How does a binder cover a surface where greasy aromatic rings lie among polar and charged side chains? This largely helical site on a DUF1795 domain-containing protein from Chlamydomonadales poses that problem: nonpolar groups favor burial, while polar groups need partners to replace any water they lose.

The target sequence is: MLALQRNRCATFAGHTGVPRSRLSVIRSAALGNSISTRPLVLHAGETTLSVPLTSDEAQQLQAAFQQLFQTFAEKQKAQRPKRWDMMEWRHVTDQVGMEVFCNPNAHSTAFDAKLLITVWSQQQGGLRVTTEARLSAVTSDLDNYLQG

The starting design, a 93-residue minibinder, is: MSEIEELVRRIFPNYEITEANYNPENGIYSFDLKPKDDDDDDDDVKYDSIMLLAQKDENGNYQFLLLYRPKGGDEMSFKFGFSASELIAYLRR

This is the structural model for those sequences.
């Protein structure tokens, strides 16, 4: 019932605070290679893309979307025609690359906006896929990824 | 305008609308909101600044894009794809 807690300072008071029957943990499954990345799963209509990303890379993509949404908000309020900055985001590793593009000038609203997503293998002769995805779907997928 | 504006006031009872616009070419409403001055220390007011975009979908329901700056924060954030009830739930969390 009661977790006799307490922390670091208890080690100064003695070593016997640790339960004697503590189980040994085998570290054989703790290979770190796959822990630093996990797949971002994107839904582009009927197509599903799975691209490994670190949390930091996913946060950079989130920041690019923040800029894009700011652009759409400014566009909504603009009184004159204007060329709006495109969103471009790129992620390249030894194994795979991914690019995400959006031209806010090609879409009247963020609600209907589309992304162009390209994913490719870095191996010679490997697959390259370019597909269109709804901005709303991809940002939802990214939100889910960043929540864990 | 009065229908969506009343809905927005219901979603954000602790905020006042400082600007409202409608673009008939794309059907998008935009609202700027700020906290009401008479209750600055209310814990229910989490954001310094809000811009809300709203569009009616094919079924006649509104969907929302929320742009906001958390109180005490520097960066704008976003949340996309809400129904009105989802937005209310998000704001109450």

All structures and all shifts in binding described here come from computation, not experiment. The binder meets the target mainly through its strands. Each mutant is made from, and compared with, the current lead, meaning the best design so far.

Problem: What does E19L, in the binder's first strand, do to the starting design?

Solution: The modelled interaction gets much stronger. E19 only grazes target K77, whereas leucine rests against it, plausibly using the hydrocarbon part of the lysine. Elsewhere, binder L53 gains target A73 and Q76, and binder F80 gains target L135, although binder L65 loses target F111. E19L is carried forward.

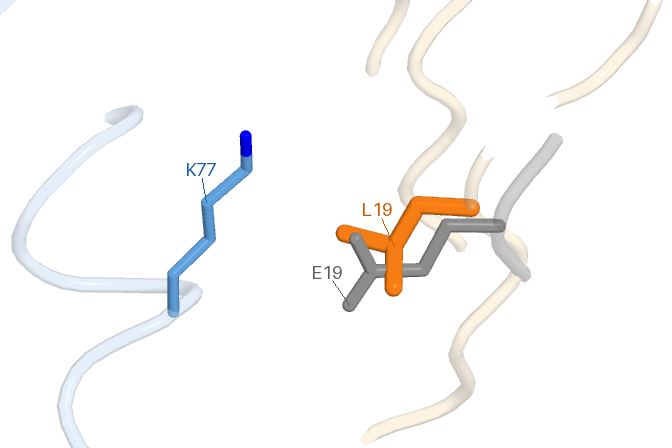
E19L beside target K77, with the old side chain gray, the new one orange and the target blue. Only one of the repeated predictions is pictured each time, with dashes for its possible hydrogen bonds; the text follows the consensus of the predictions, so the two can differ.

Problem: How does I28S/L65W, in the second and fourth strands, compare with the current lead?

Solution: It is expected to be a far weaker binder. S28 keeps the backbone hydrogen bond to target Q76 but gives up isoleucine's packing against target Q76, T109 and F111. W65 reaches beyond target F69 to A110, F111 and L135, and the hydrogen bonds around target Q76 rearrange. Lost packing or tryptophan's bulk could be responsible, and neither change is kept.

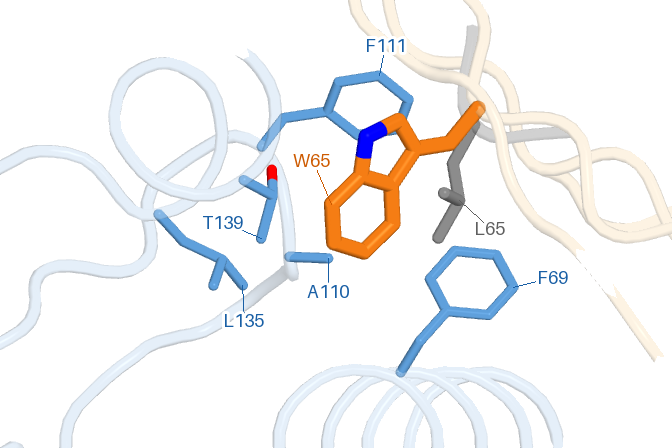
L65W near target F69, A110, F111 and L135, with the old binder laid onto the new pose.

Problem: D32E lengthens an acidic side chain in the second strand. What follows?

Solution: The modelled interface deteriorates sharply. D32 forms a salt bridge with target K77, while the mutant cannot be placed reliably on the target. Since the charge is unchanged, side-chain reach may be what matters.

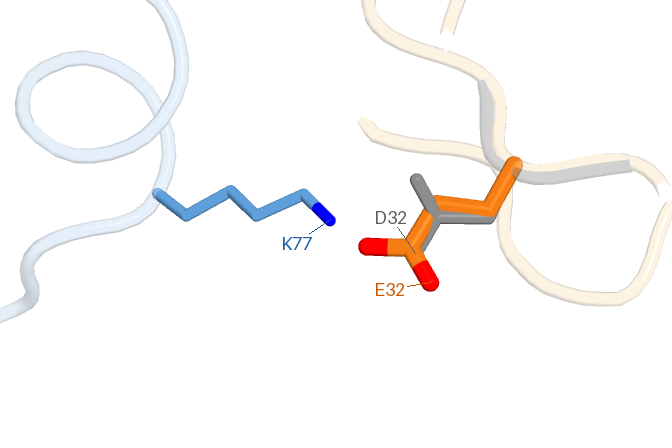
D32E and target K77, with the mutant laid onto the earlier pose.

Problem: What happens with I28L/F80Y, in the second and fifth strands?

Solution: The modelled interaction becomes much weaker. L28 keeps isoleucine's neighbors, but both it and binder N26 lose their hydrogen bonds to target Q76. Y80 hydrogen-bonds to the backbone of target A110, yet lacks phenylalanine's packing against target A110 and L135. A hydroxyl may suit this mostly nonpolar patch poorly, though the two effects cannot be separated.

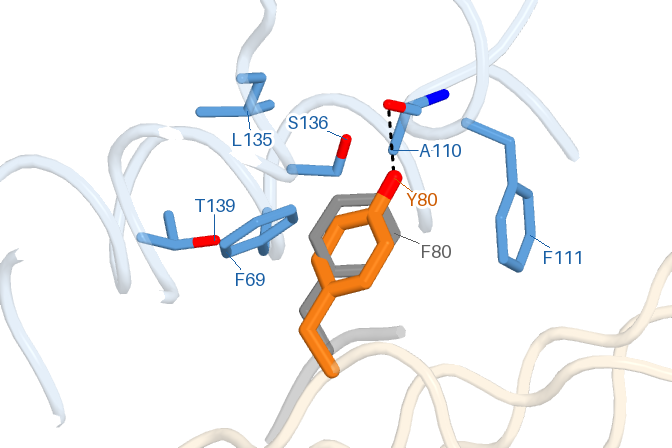
F80Y among target F69, A110, F111, L135 and S136.

Problem: What does F80I do on its own?

Solution: A far weaker binder is expected. Isoleucine still touches target F69, A110 and F111, but no longer reaches L135 or S136. This suggests that being hydrophobic is not enough here, and that the broad phenyl ring spans the patch better.

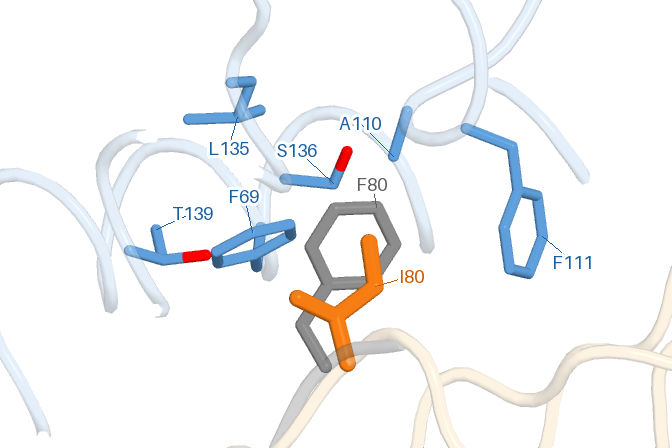
F80I with target F69, A110, F111, L135 and S136.

Problem: I28H/L65Q puts polar side chains at two strand positions. How does it fare?

Solution: The modelled interface deteriorates greatly. In the current lead, I28 lies against target Q76, T109 and F111, and L65 against target F69. The mutant has no dependable bound structure, so a loss of nonpolar packing at either position is only an inference.

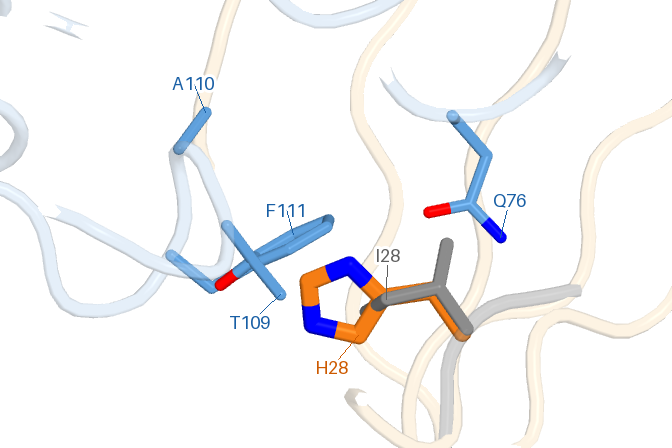
I28H near target Q76, T109 and F111, with the mutant laid onto the earlier pose.

Problem: What is the effect of L65A, in the fourth strand?

Solution: The modelled interaction weakens greatly. Leucine contacts target F69, and alanine is probably too short to fill that space, although the mutant's placement is too uncertain to show this.

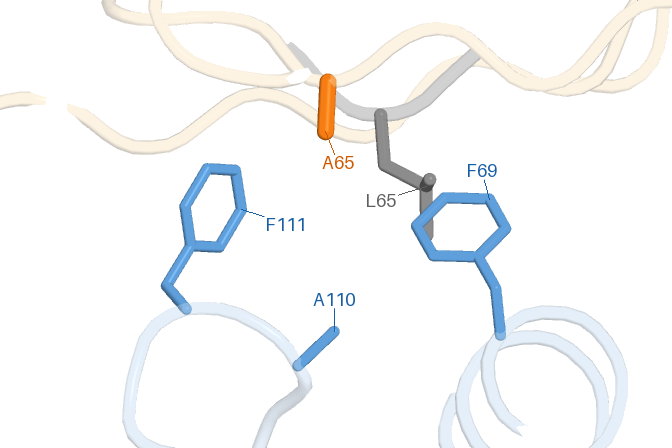
L65A beside target F69, A110 and F111.

Problem: F78Y adds a hydroxyl to a ring in the fifth strand. What results?

Solution: This mutant is expected to be a stronger binder. Tyrosine retains the ring's contacts with target Q62, F65, Q66 and F69, and loses the one with T139. The nearby glutamines may welcome a more polar ring, but no new hydrogen bond appears to explain the gain. F78Y joins E19L in the current lead.

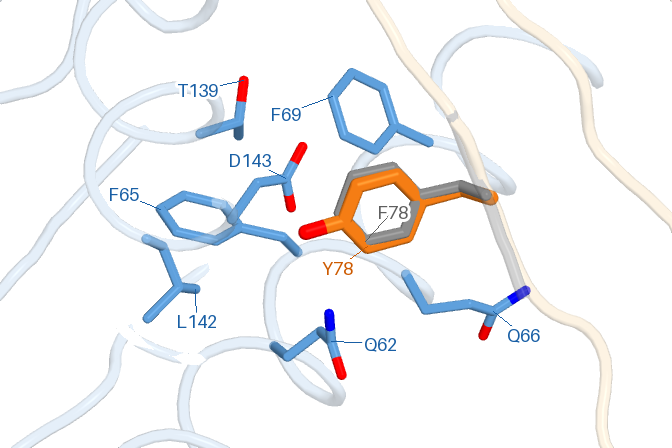
F78Y among target Q62, F65, Q66, F69 and T139.

Problem: How does I28V/E75K, pairing a strand change with a loop change, perform?

Solution: The modelled interface improves. Valine, branched like isoleucine, preserves the backbone hydrogen bond to target Q76 and the packing against Q76, T109 and F111. Binder position 75 has no lasting contact with the target before or after. The contacts do not reveal which change helps, and both are carried forward.

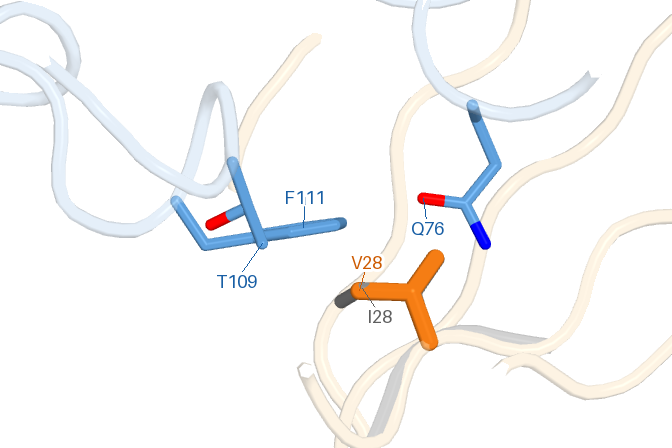
I28V beside target Q76, T109 and F111.

Problem: Does G73S, in a binder loop, alter anything?

Solution: The modelled interaction stays about the same. Neither glycine nor serine steadily engages the target, and the current lead stands.

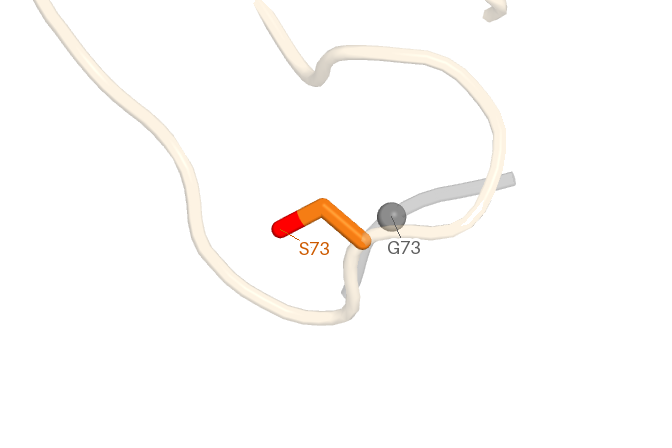
G73S, with no target residue close enough to be drawn.

Problem: What comes of M51K, in the third strand?

Solution: The modelled interaction gets weaker. Methionine only brushes target Q70 and K77, whereas lysine brings its positive charge close to that of K77. Repulsion is the likely cost.

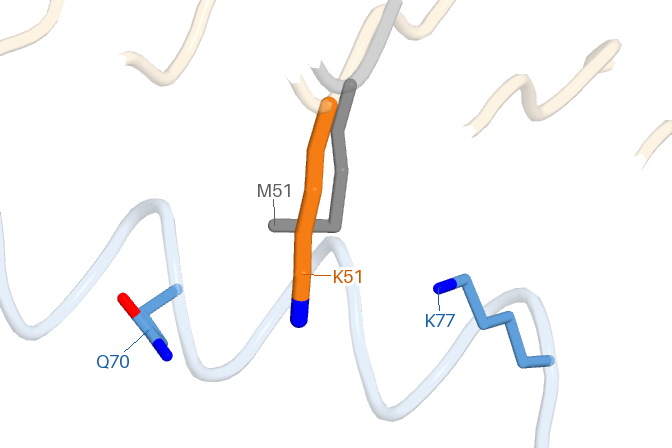
M51K near target Q70 and K77.

Problem: How does M76T/F80H, in a loop and the fifth strand, compare?

Solution: It is predicted to bind far more weakly. Binder T76 settles against target Q66, which methionine scarcely reaches, but H80 loses target A110 and L135. A few contacts gained elsewhere do not compensate. The smaller, more polar ring is a reasonable suspect, though it is not tested alone.

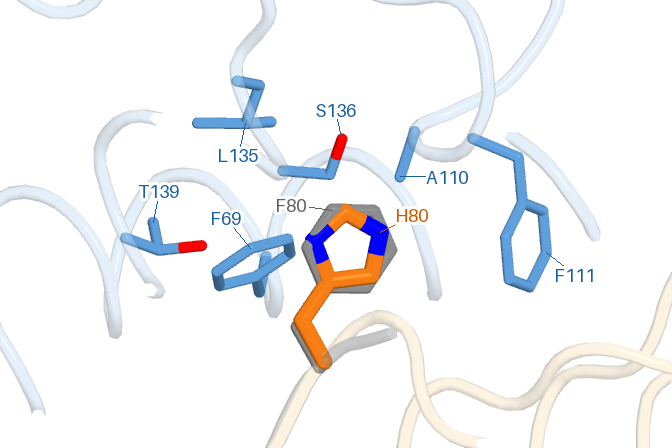
F80H among target F69, A110, F111, L135 and S136.

Problem: M51D places a negative charge in the third strand. What is the result?

Solution: Predicted binding is essentially unchanged. Aspartate replaces methionine's glancing contacts with a salt bridge to target K77. The cost of stripping water from the charges may offset their attraction, and the current lead keeps M51.

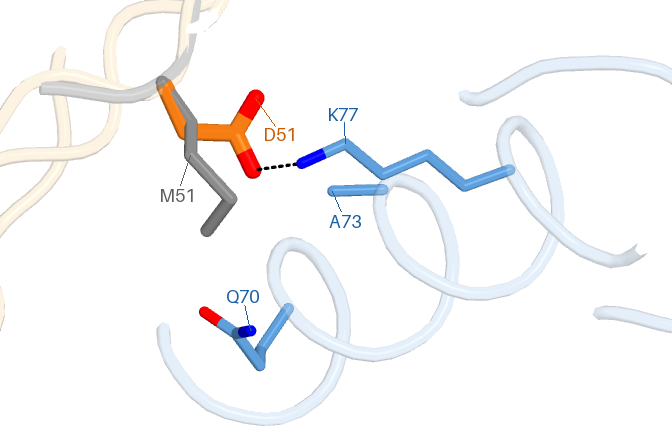
M51D near target Q70, A73 and K77.

Problem: What does F80A do in the fifth strand?

Solution: The modelled interface deteriorates severely. Alanine retains target F69 but loses A110, F111, L135 and S136, probably leaving the patch poorly covered. A salt bridge gained between binder K79 and target D143 does not make up for it.

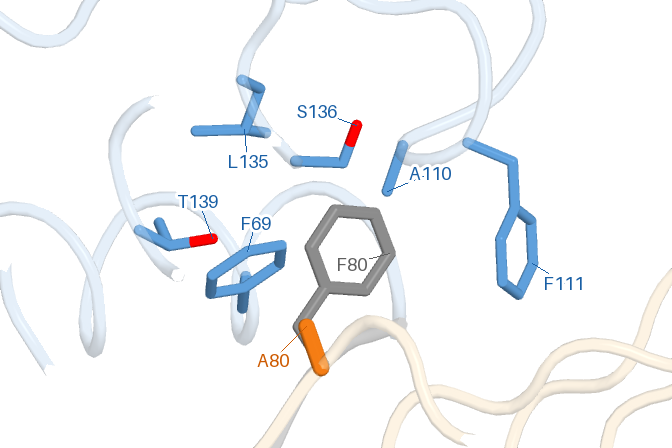
F80A with target F69, A110, F111, L135 and S136.

Problem: How does the loop change N26H turn out?

Solution: The modelled interaction holds roughly level. Histidine keeps asparagine's hydrogen bond to target Q76 and contact with T109, adding packing against target Q76 and S108 and a hydrogen bond to the S108 backbone. However, binder V28 loses its hydrogen bond to target Q76 and its contact with F111. Gains and losses may cancel, and N26 stays.

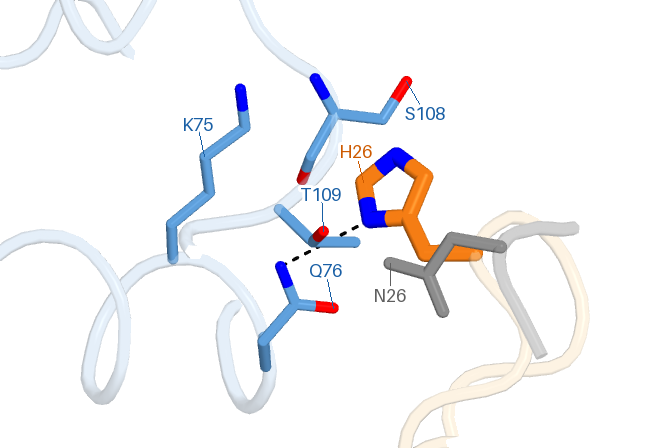
N26H beside target Q76, S108 and T109.

Problem: What happens when Y78F/F80L alters two fifth-strand positions together?

Solution: A much weaker binder is predicted. F78 touches the same target residues as tyrosine, while L80 keeps target F69, F111, L135 and S136 but loses A110. Both changes may contribute, since one undoes an earlier gain and the other removes a flat ring from among the target's aromatics.

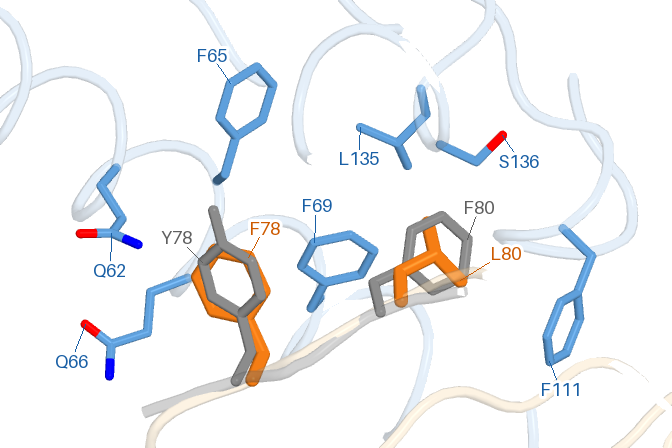
Y78F/F80L with target Q62, F65, Q66, F69, F111, L135 and S136.

Problem: M51I brings a branched nonpolar side chain to the third strand. What follows?

Solution: The modelled interface is about as good as before. Like methionine, isoleucine only skims target Q70 and K77, and it also brushes A73. It probably buries little extra surface, and the change is not adopted.

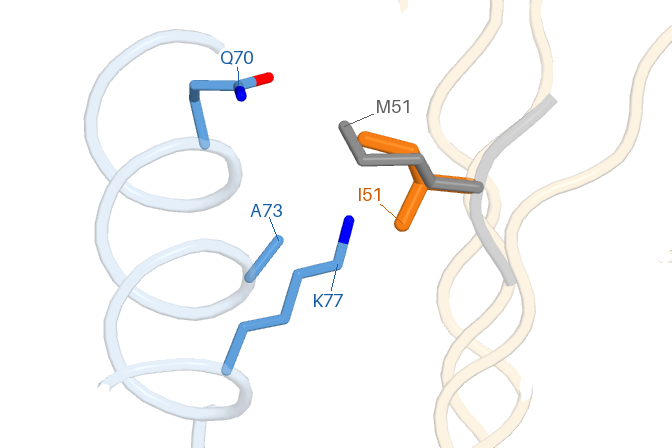
M51I near target Q70, A73 and K77.

Problem: How does D32Y/Q55W, in the second and third strands, fare?

Solution: The modelled interaction gets far weaker. Tyrosine removes the charge that pairs with target K77, and tryptophan adds bulk where Q55 meets target F111. Either could be harmful, but no trustworthy bound arrangement emerges to tell them apart.

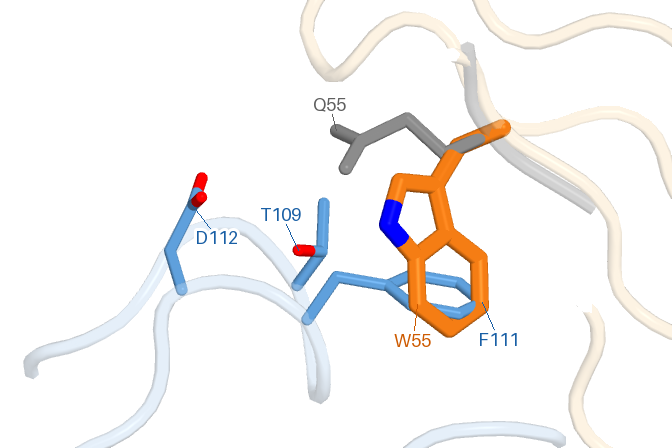
Q55W near target T109, F111 and D112, with the mutant laid onto the earlier pose.

The best design overall is E19L/I28V/E75K/F78Y. Its interface is predicted with confidence, and it is expected to be a much stronger binder than the starting design.

Its sequence is: MSEIEELVRRIFPNYEITLANYNPENGVYSFDLKPKDDDDDDDDVKYDSIMLLAQKDENGNYQFLLLYRPKGGDKMSYKFGFSASELIAYLRR

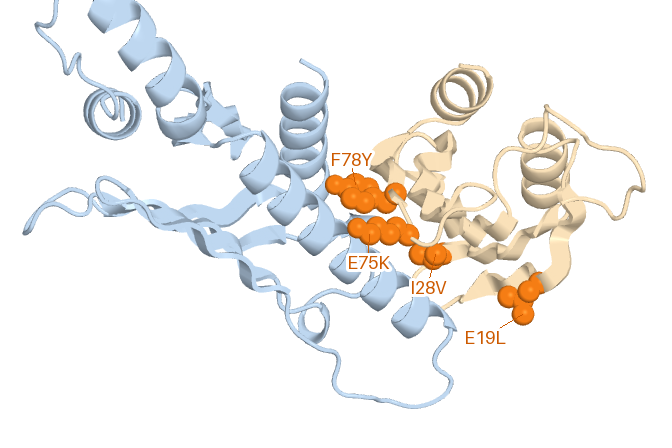
The whole final complex, with the target pale blue, the binder pale orange and the side chains that differ from the start as orange spheres.

For this target, the predictions favor closely fitted nonpolar cover around its F69 and F111. On the binder, that means phenylalanine at 80, leucine at 65 and a branched hydrophobe such as valine or isoleucine at 28, supported by L53 and L67. Tyrosine is preferred at 78, where the ring meets both aromatics and glutamines. Target K77 is best served by leucine at binder position 19 and aspartate at 32, while target Q76 takes hydrogen bonds from binder N26 and through a backbone contact with V28.

The predictions argue against shrinking binder F80 or L65, lengthening D32, or placing a positive charge at 51. Polar replacements at 28, 65 and 80 also look unfavorable, though they appear only in paired changes. An extra salt bridge or hydrogen bond does not by itself bring stronger predicted binding.